Redesigning a nanobody against a DUF1667 protein

A surface that mixes greasy side chains with exposed backbone poses a chemical problem: a binder gains by covering nonpolar atoms, but pays for polar groups that it strips of water and leaves unpaired. The target here, a DUF1667 domain-containing protein from Bacillota, presented such a surface along a helix and its neighbouring loops. All structures and changes in binding described here were computed, not measured.

Target sequence: MRELTCIRCPMGCVMSIEEKDGQFIVTGNTCPRGREYAVSEMTNPVRTFSVAVRVKGGDRGAVAVRVDGAVNKKYILPVADFARHMTLTAPVKEGQIIAENVLGSGANLIATAAVNGVER

Starting nanobody (VHH) sequence: QVQLVESGGGLVQAGGSLRLSCTASGYTFSFLLMAWYRQAPGKERELVAAIYEDGSTMYADSVKGRFTISRDNTKNTVSLQMDSLKPEDTAVYYCNAYGRRSSGYGYEQFWGQGTQVTVSS

Here is the predicted structure of the unmutated complex.
């Protein structure tokens, strides 16, 4: 069971939603739009997030990267795991695309800061 | 230049098994990740299974315990053993891989053309 606050009207209803046997059970909504919002959150919940990636040959050993758009939250752990397996080679530019359409999420993984190279 | 070629698709009865294989050519290093995606008519393409160079794996919940992904890093080959197949597994299956860009600026991905898997009831 999960709690959500509806954003579809000024009432701000606190709802409970759970999935049973492939169906969604929503309580606490005052109007049909609250149910629609709760079901959408359970079926296509989207998030933005960032993770750290190792950098070789730079003035820092890691850089934070982020998705450049909202992605289904099911991608958070897989993308974090993907980032854990990556190693970038300096230099890294801020905003640099590290992986396009990461794991089929619909978003790119981009660097949030620069990492300068060091001498060979 | 880099090509991914799938094989092993076909028609199978529910409860049956198939083994998909994908071999990369035109890439001389090991891929960071090799994966299988699938797309059923009217649905979005979804990740089925992935395997990293170090052998660690990811599976979609819907296939966990029924599908097994494996890879041969020396041949850049990835395989998907699909057991206990269900009609819901009917889709085009695509091979996918992530490799370092030649410039060293991160990773790019490559896709195969897809192979049809049809599971009849």
């Amino acid at each position: 069971m999960r709690e959500l606050t509806c954003i579809r009207c000024p009432m701000g209803c606190v709802m409970s939603i759970e999935e049973k046997d492939g169906q969604f059970i929503v309580t606490g909504n005052t109007c049909p739009r609250g149910r629609e919002y709760a079901v959408s959150e359970m079926t296509n919940p989207v998030r933005t997030f960032s993770v750290a990636v190792r950098v070789k040959g730079g003035d820092r050993g890691a850089v934070a990267v982020r998705v450049d758009g909202a992605v289904n939250k099911k991608y958070i752990l897989p993308v974090a795991d993907f980032a854990r397996h990556m190693t970038l080679t300096a230099p890294v530019k801020e905003g640099q695309i590290i992986a396009e359409n990461v794991l089929g999420s619909g978003a790119n993984l981009i660097a949030t800061a620069a990492v300068n190279g060091v001498e060979r | 230049q880099v090509q991914l070629v799938e094989s092993g698709g076909g028609l199978v009865q529910a409860g049956g098994s198939l083994r998909l294989s994908c071999t990369a050519s035109g890439y001389t290093f090991s891929f960071l990740l090799m994966a299988w995606y699938r797309q059923a008519p009217g649905k979005e393409r979804e990740l089925v299974a992935a395997i990293y160079e170090d052998g660690s794996t990811m599976y979609a919940d819907s296939v966990k315990g029924r599908f097994t992904i494996s890879r041969d890093n020396t041949k850049n080959t990835v395989s998907l053993q699909m057991d206990s197949l269900k009609p819901e597994d009917t889709a085009v299956y695509y091979c996918n891989a992530y490799g370092r860009r030649s410039s060293g600026y991160g990773y790019e991905q490559f896709w195969g053309q897809g192979t049809q898997v049809t599971v009849s009831s």

Residues are numbered sequentially along each chain, not by an antibody scheme. Every substitution was made in the binder, and each step was built on and compared with the best design so far.

With p.Leu33Ser and p.Tyr98Arg, the first step, the binder was predicted to hold the target far less tightly. Leu33 in CDR1 and Tyr98 in CDR3 had both rested against the target's Phe82, and the tyrosine had hydrogen-bonded to the backbone of target Asn101 and Leu103. The variant could not be placed reliably and was dropped. Surrounding a phenyl ring with polar and charged groups was plausibly costly, though neither substitution could be blamed alone.

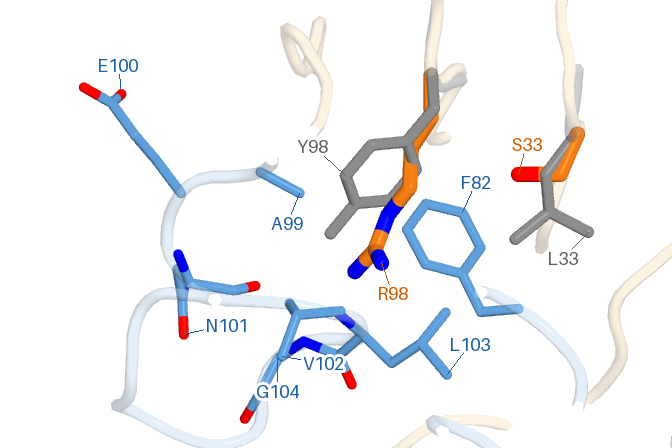
The p.Leu33Ser and p.Tyr98Arg variant laid onto the earlier pose near target Phe82, Asn101 and Leu103, with old side chains gray, new ones orange and target residues blue. In every panel, a dashed line is a polar contact in that particular model; a bond that most other predictions lack is treated as absent in the text.

The model suggested that p.Tyr52Gly with p.Tyr98Phe left affinity far lower than before. The binder's Tyr52, in CDR2, had lain against target Asp81, Phe82 and His85 and hydrogen-bonded to the Phe82 backbone. Glycine removed that whole side chain, while phenylalanine at 98 kept a ring but lacked the hydroxyl. Either loss might have explained why no dependable binding arrangement emerged, and the starting design stood.

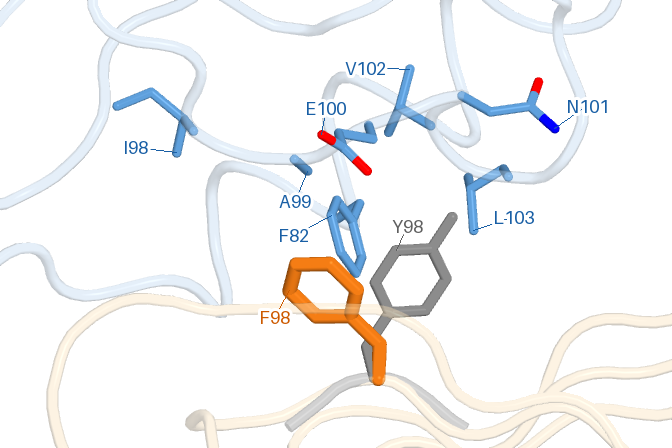
The p.Tyr98Phe substitution laid onto the earlier pose, with target Phe82 and Ile98 through Leu103.

Combining p.Leu32Phe with p.Tyr98Arg seemed to hurt predicted binding badly. Leu32 of CDR1 had touched the target's Phe82 and His85, but the variant's position was too uncertain to show how phenylalanine fitted, and the pair was discarded. Arginine at 98 had now appeared in two heavy losses, suggesting that a charge suited this nonpolar spot poorly, although it was never tested alone.

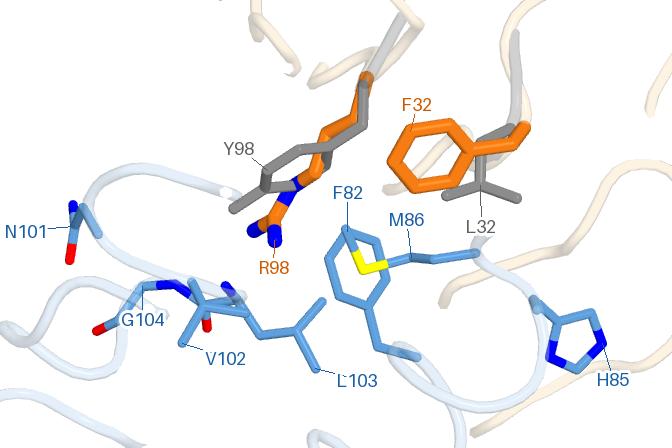
The p.Leu32Phe and p.Tyr98Arg variant laid onto the earlier pose near target Phe82, His85, Met86 and Leu103.

The p.Ser56Asp variant's computed affinity stayed about level with that of the starting design. This CDR2 serine had hydrogen-bonded to the target's His85, and aspartate kept the bond while also leaning against the histidine. Either small polar group apparently served, and the added charge brought no evident benefit, so serine was retained.

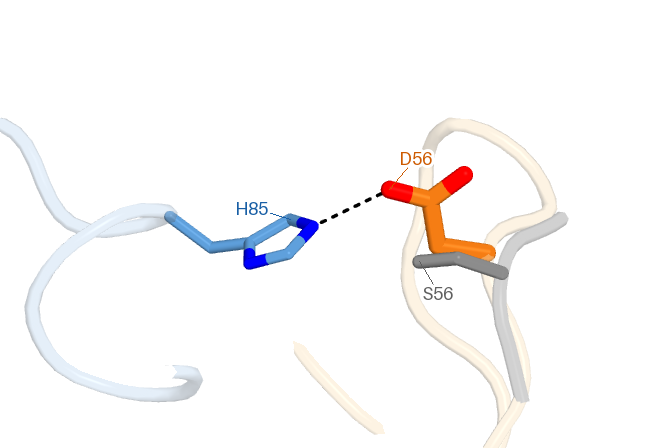
The p.Ser56Asp substitution beside target His85.

The binder bearing p.Tyr52Asp and p.Tyr105Lys was predicted to engage the target far less tightly. It found no trustworthy placement and was set aside. Aspartate at 52 removed the ring that had covered the helix and may have been repelled by the target's Asp81. Tyr105 in CDR3 had only grazed target Gln96 and Ile97, making position 52 the likelier cause, though this step could not separate them.

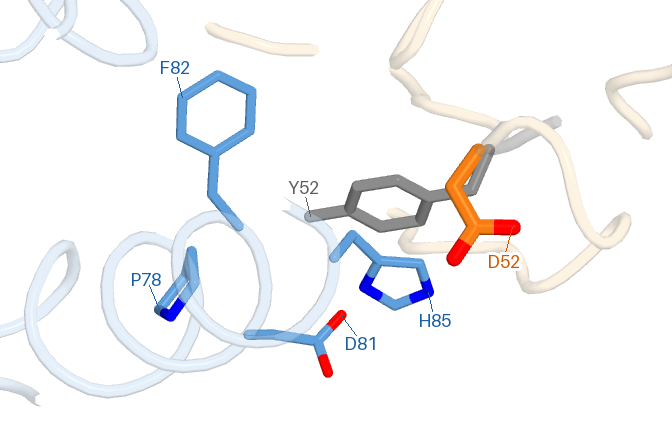
The p.Tyr52Asp substitution laid onto the earlier pose, with target Pro78, Asp81, Phe82 and His85.

Put simply, p.Phe29Gly with p.Tyr98Trp made the modelled binder stick more tightly. Position 29 in CDR1 had no lasting contact with the target before or after. Tryptophan at 98 gave up the tyrosine's hydrogen bonds but spread across the target's Phe82, Ala99, Val102 and Leu103. Burying this hydrophobic patch under a larger ring was a plausible source of the gain, although an indirect effect of the glycine could not be excluded. Both substitutions entered the best design so far.

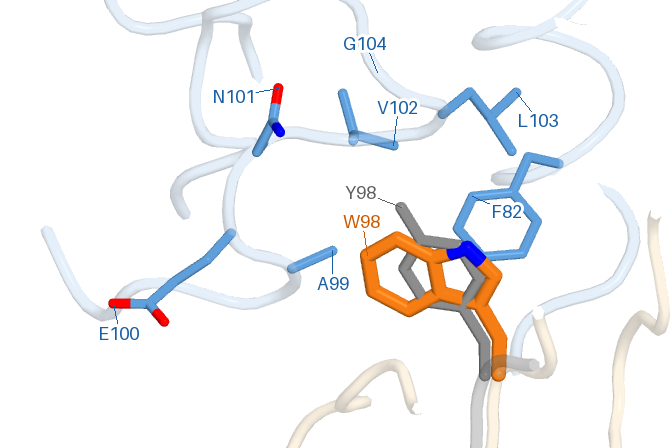
The p.Tyr98Trp substitution among target Phe82, Ala99, Val102 and Leu103.

With p.Tyr105Ser, the binder appeared in the prediction to bind more tightly still. The tyrosine had by now settled against the target's Gln96. Serine instead hydrogen-bonded to the backbone of target Thr89 and used its own backbone to bond with Gln96, while the binder's Ser56 lost its bond to His85. A smaller side chain may have let CDR3 sit closer to these polar partners. The serine was carried forward.

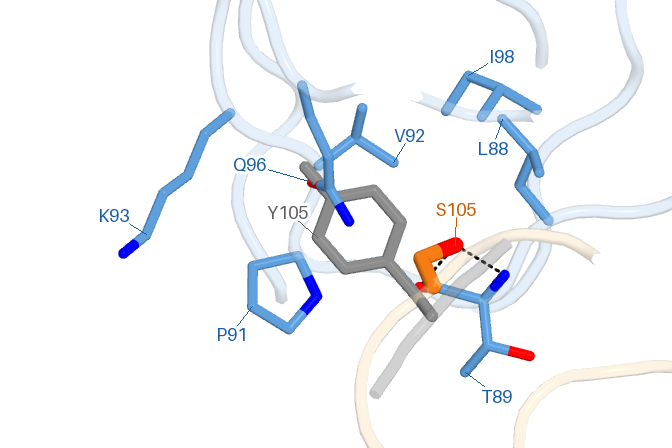
The p.Tyr105Ser substitution near target Thr89, Pro91 and Gln96.

The model suggested that p.Ser102Pro with p.Ser103Asn left affinity higher than before. Neither CDR3 serine had held a steady contact, nor did the proline, and the asparagine merely brushed target Thr89. Their neighbours changed more: the binder's Gly104 formed a backbone-to-backbone hydrogen bond with Thr89 and Arg100 also bonded to that threonine, while Ser105 let go of it. Proline restricts backbone rotation, so the pair may have worked by reshaping the loop. Both were kept in the new best design so far.

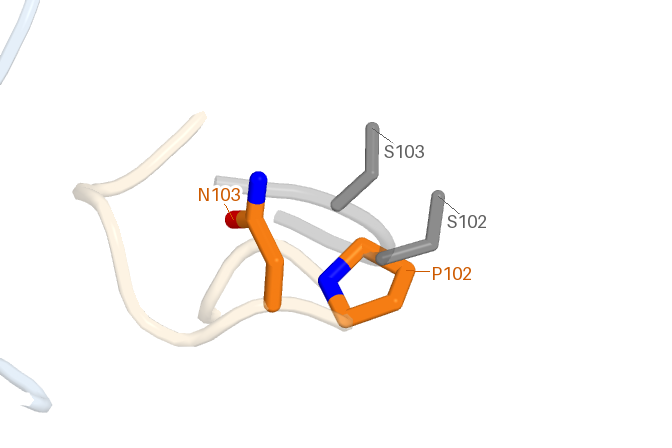
The p.Ser102Pro and p.Ser103Asn substitutions, with no target residue near enough to be drawn.

Introducing p.Gly104Met and p.Gly106Pro seemed to hurt modelled binding severely. Methionine lost the backbone bond to target Thr89, and proline only skimmed target Gln96, Ile97 and Ile98. The binder's Tyr107 gained contact with target Leu88, but its Tyr37 no longer rested on Leu103, and its Tyr52 and Arg101 lost hydrogen bonds to Asp81 and the Ile97 backbone, respectively. Glycine permits backbone angles that other residues resist, and the loop probably needed that freedom at one or both positions. The glycines stayed.

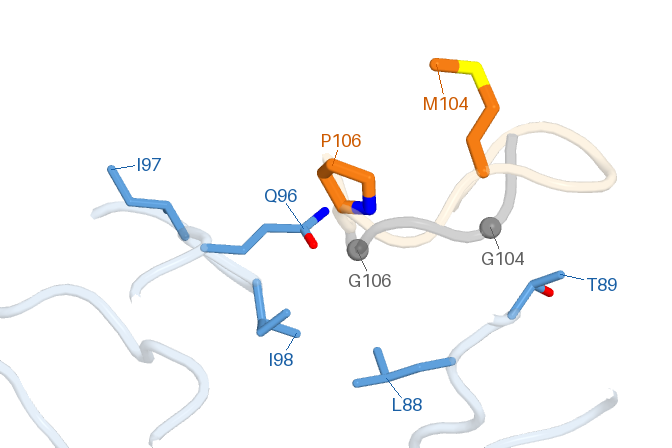
The p.Gly104Met and p.Gly106Pro substitutions near target Leu88, Thr89 and Gln96 through Ile98.

For the variant with p.Leu33Val and p.Ser105Gln, expected affinity sank below that of the best design so far. Valine still met target Phe82, and glutamine kept the backbone bond to target Gln96 while adding a hydrogen bond to the Pro91 backbone. The binder's Ser56 regained its bond to His85, but Tyr52 lost both its bond and its close contact with Asp81. A poorer fit against the helix may have outweighed the new bonds. Neither substitution was kept.

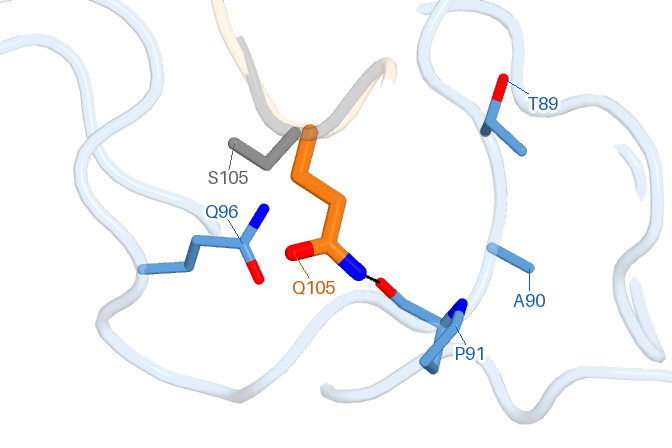
The p.Ser105Gln substitution near target Thr89, Ala90, Pro91 and Gln96.

Put simply, p.Arg100Thr left the binder predicted to stick about as before. The CDR3 arginine had hydrogen-bonded to target Thr89 and the Thr87 backbone, whereas threonine made no persistent contact. Those bonds were apparently worth little, perhaps because water could replace them and holding a long side chain still has a cost. Arginine remained.

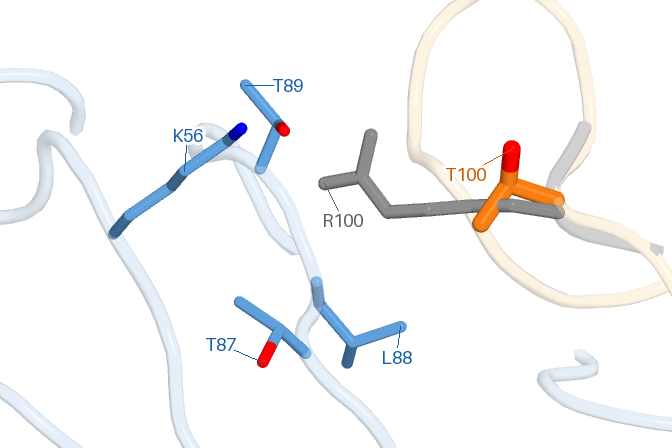
The p.Arg100Thr substitution near target Lys56, Thr87, Leu88 and Thr89.

With p.Asn103Asp and p.Tyr107Phe, the modelled binder appeared to bind about as tightly as the best design so far. Position 103 still touched target Thr89 only lightly. Phenylalanine at 107 lost the tyrosine's bond to the target's Thr87 backbone, but stayed against Met86, kept its backbone pairing with Ile98 and now also pressed against that isoleucine. The binder's Arg100 lost its bonds too. The ring and backbone may have mattered more than the hydroxyl, and the pair was not adopted.

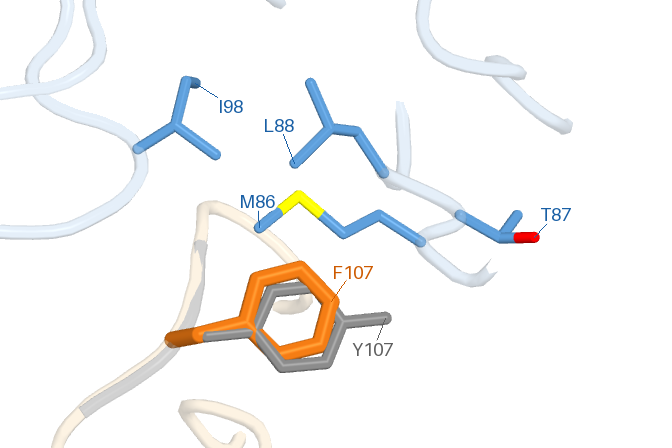
The p.Tyr107Phe substitution among target Met86, Thr87, Leu88 and Ile98.

The binder bearing p.Tyr52Ser was computed to engage the target far less tightly. Tyrosine had covered the target's Asp81, Phe82 and His85 and hydrogen-bonded to Asp81 and the Phe82 backbone, whereas serine scarcely reached His85. This lone substitution isolated what the glycine and aspartate variants had suggested: a short side chain, even one with a hydroxyl, apparently could not span the helix surface. Tyrosine was retained.

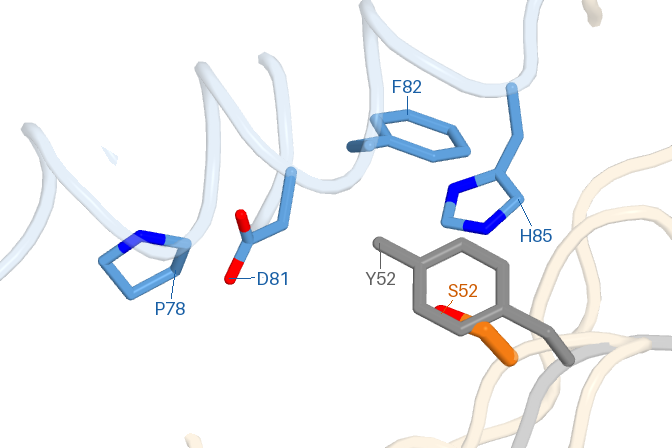
The p.Tyr52Ser substitution facing target Pro78, Asp81, Phe82 and His85.

The model suggested that p.Trp98Met left affinity lower than before. Methionine still reached the target's Phe82 but gave up Ala99, Val102 and Leu103. Being hydrophobic was evidently not enough, and the breadth of the flat indole probably let it cover what a slender chain could not. Tryptophan stayed.

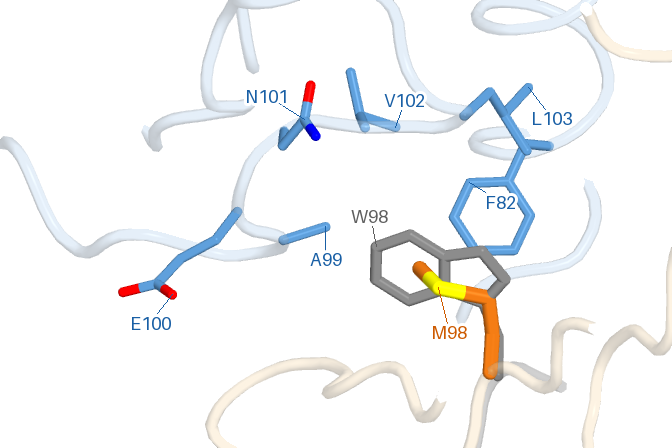
The p.Trp98Met substitution among target Phe82, Ala99, Val102 and Leu103.

The p.Arg100Pro change seemed to do almost nothing to predicted binding. Like threonine, proline lost the bonds to target Thr87 and Thr89 and made no stable contact of its own. That such different residues fared alike suggested a tolerant position, and the best design so far was unchanged.

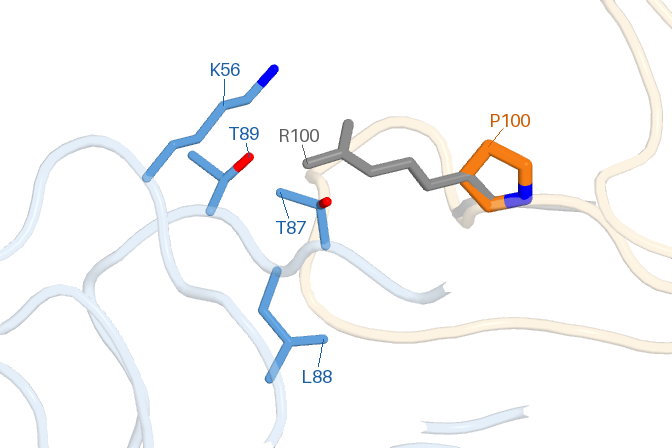
The p.Arg100Pro substitution near target Lys56, Thr87, Leu88 and Thr89.

The p.Asp54Leu variant's predicted affinity stayed roughly level with that of the best design so far. Asp54 in CDR2 had hydrogen-bonded to the target's His85, while leucine found no steady partner. The bond may have done little more than repay the cost of taking water away from the carboxylate. The substitution was not carried forward.

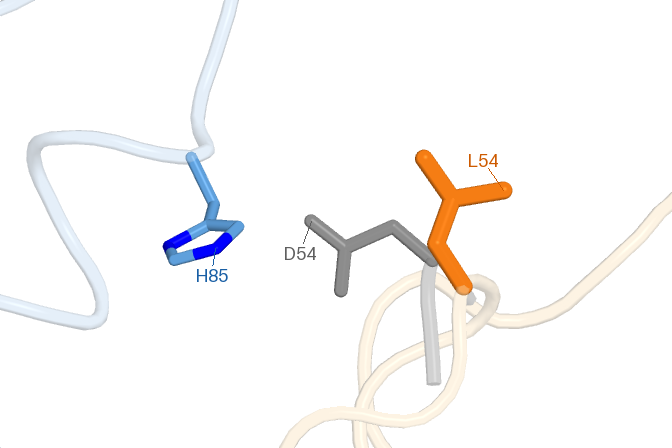
The p.Asp54Leu substitution beside target His85.

The best design overall came from the eighth step and carried p.Phe29Gly, p.Tyr98Trp, p.Ser102Pro, p.Ser103Asn and p.Tyr105Ser. It was predicted to bind far better than the starting nanobody, with a confidently modelled interface.

Final sequence: QVQLVESGGGLVQAGGSLRLSCTASGYTGSFLLMAWYRQAPGKERELVAAIYEDGSTMYADSVKGRFTISRDNTKNTVSLQMDSLKPEDTAVYYCNAWGRRPNGSGYEQFWGQGTQVTVSS

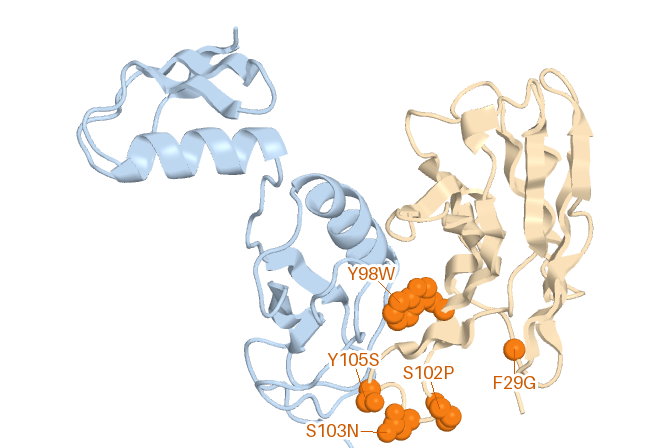
The whole final complex, with the target pale blue, the binder pale orange and the side chains that differ from the start as orange spheres.

Taken together, the predictions favored a binder that surrounded the target's Phe82 with large aromatic side chains: tyrosine at 52 to cover and hydrogen-bond to the helix, and tryptophan at 98 to reach across to Ala99, Val102 and Leu103. The binder's Leu32 and Leu33 completed that nonpolar surround, though neither was varied alone. Along the target's loops, the predictions favored a CDR3 able to bond through its backbone, with a small serine at 105, glycines at 104 and 106, the Pro102 and Asn103 pair, and either tyrosine or phenylalanine at 107. Binder positions 54, 56 and 100 tolerated the replacements tried. The things to avoid were short side chains at 52, a narrower side chain or probably a charge at 98, and added bulk or rigidity from 104 to 106.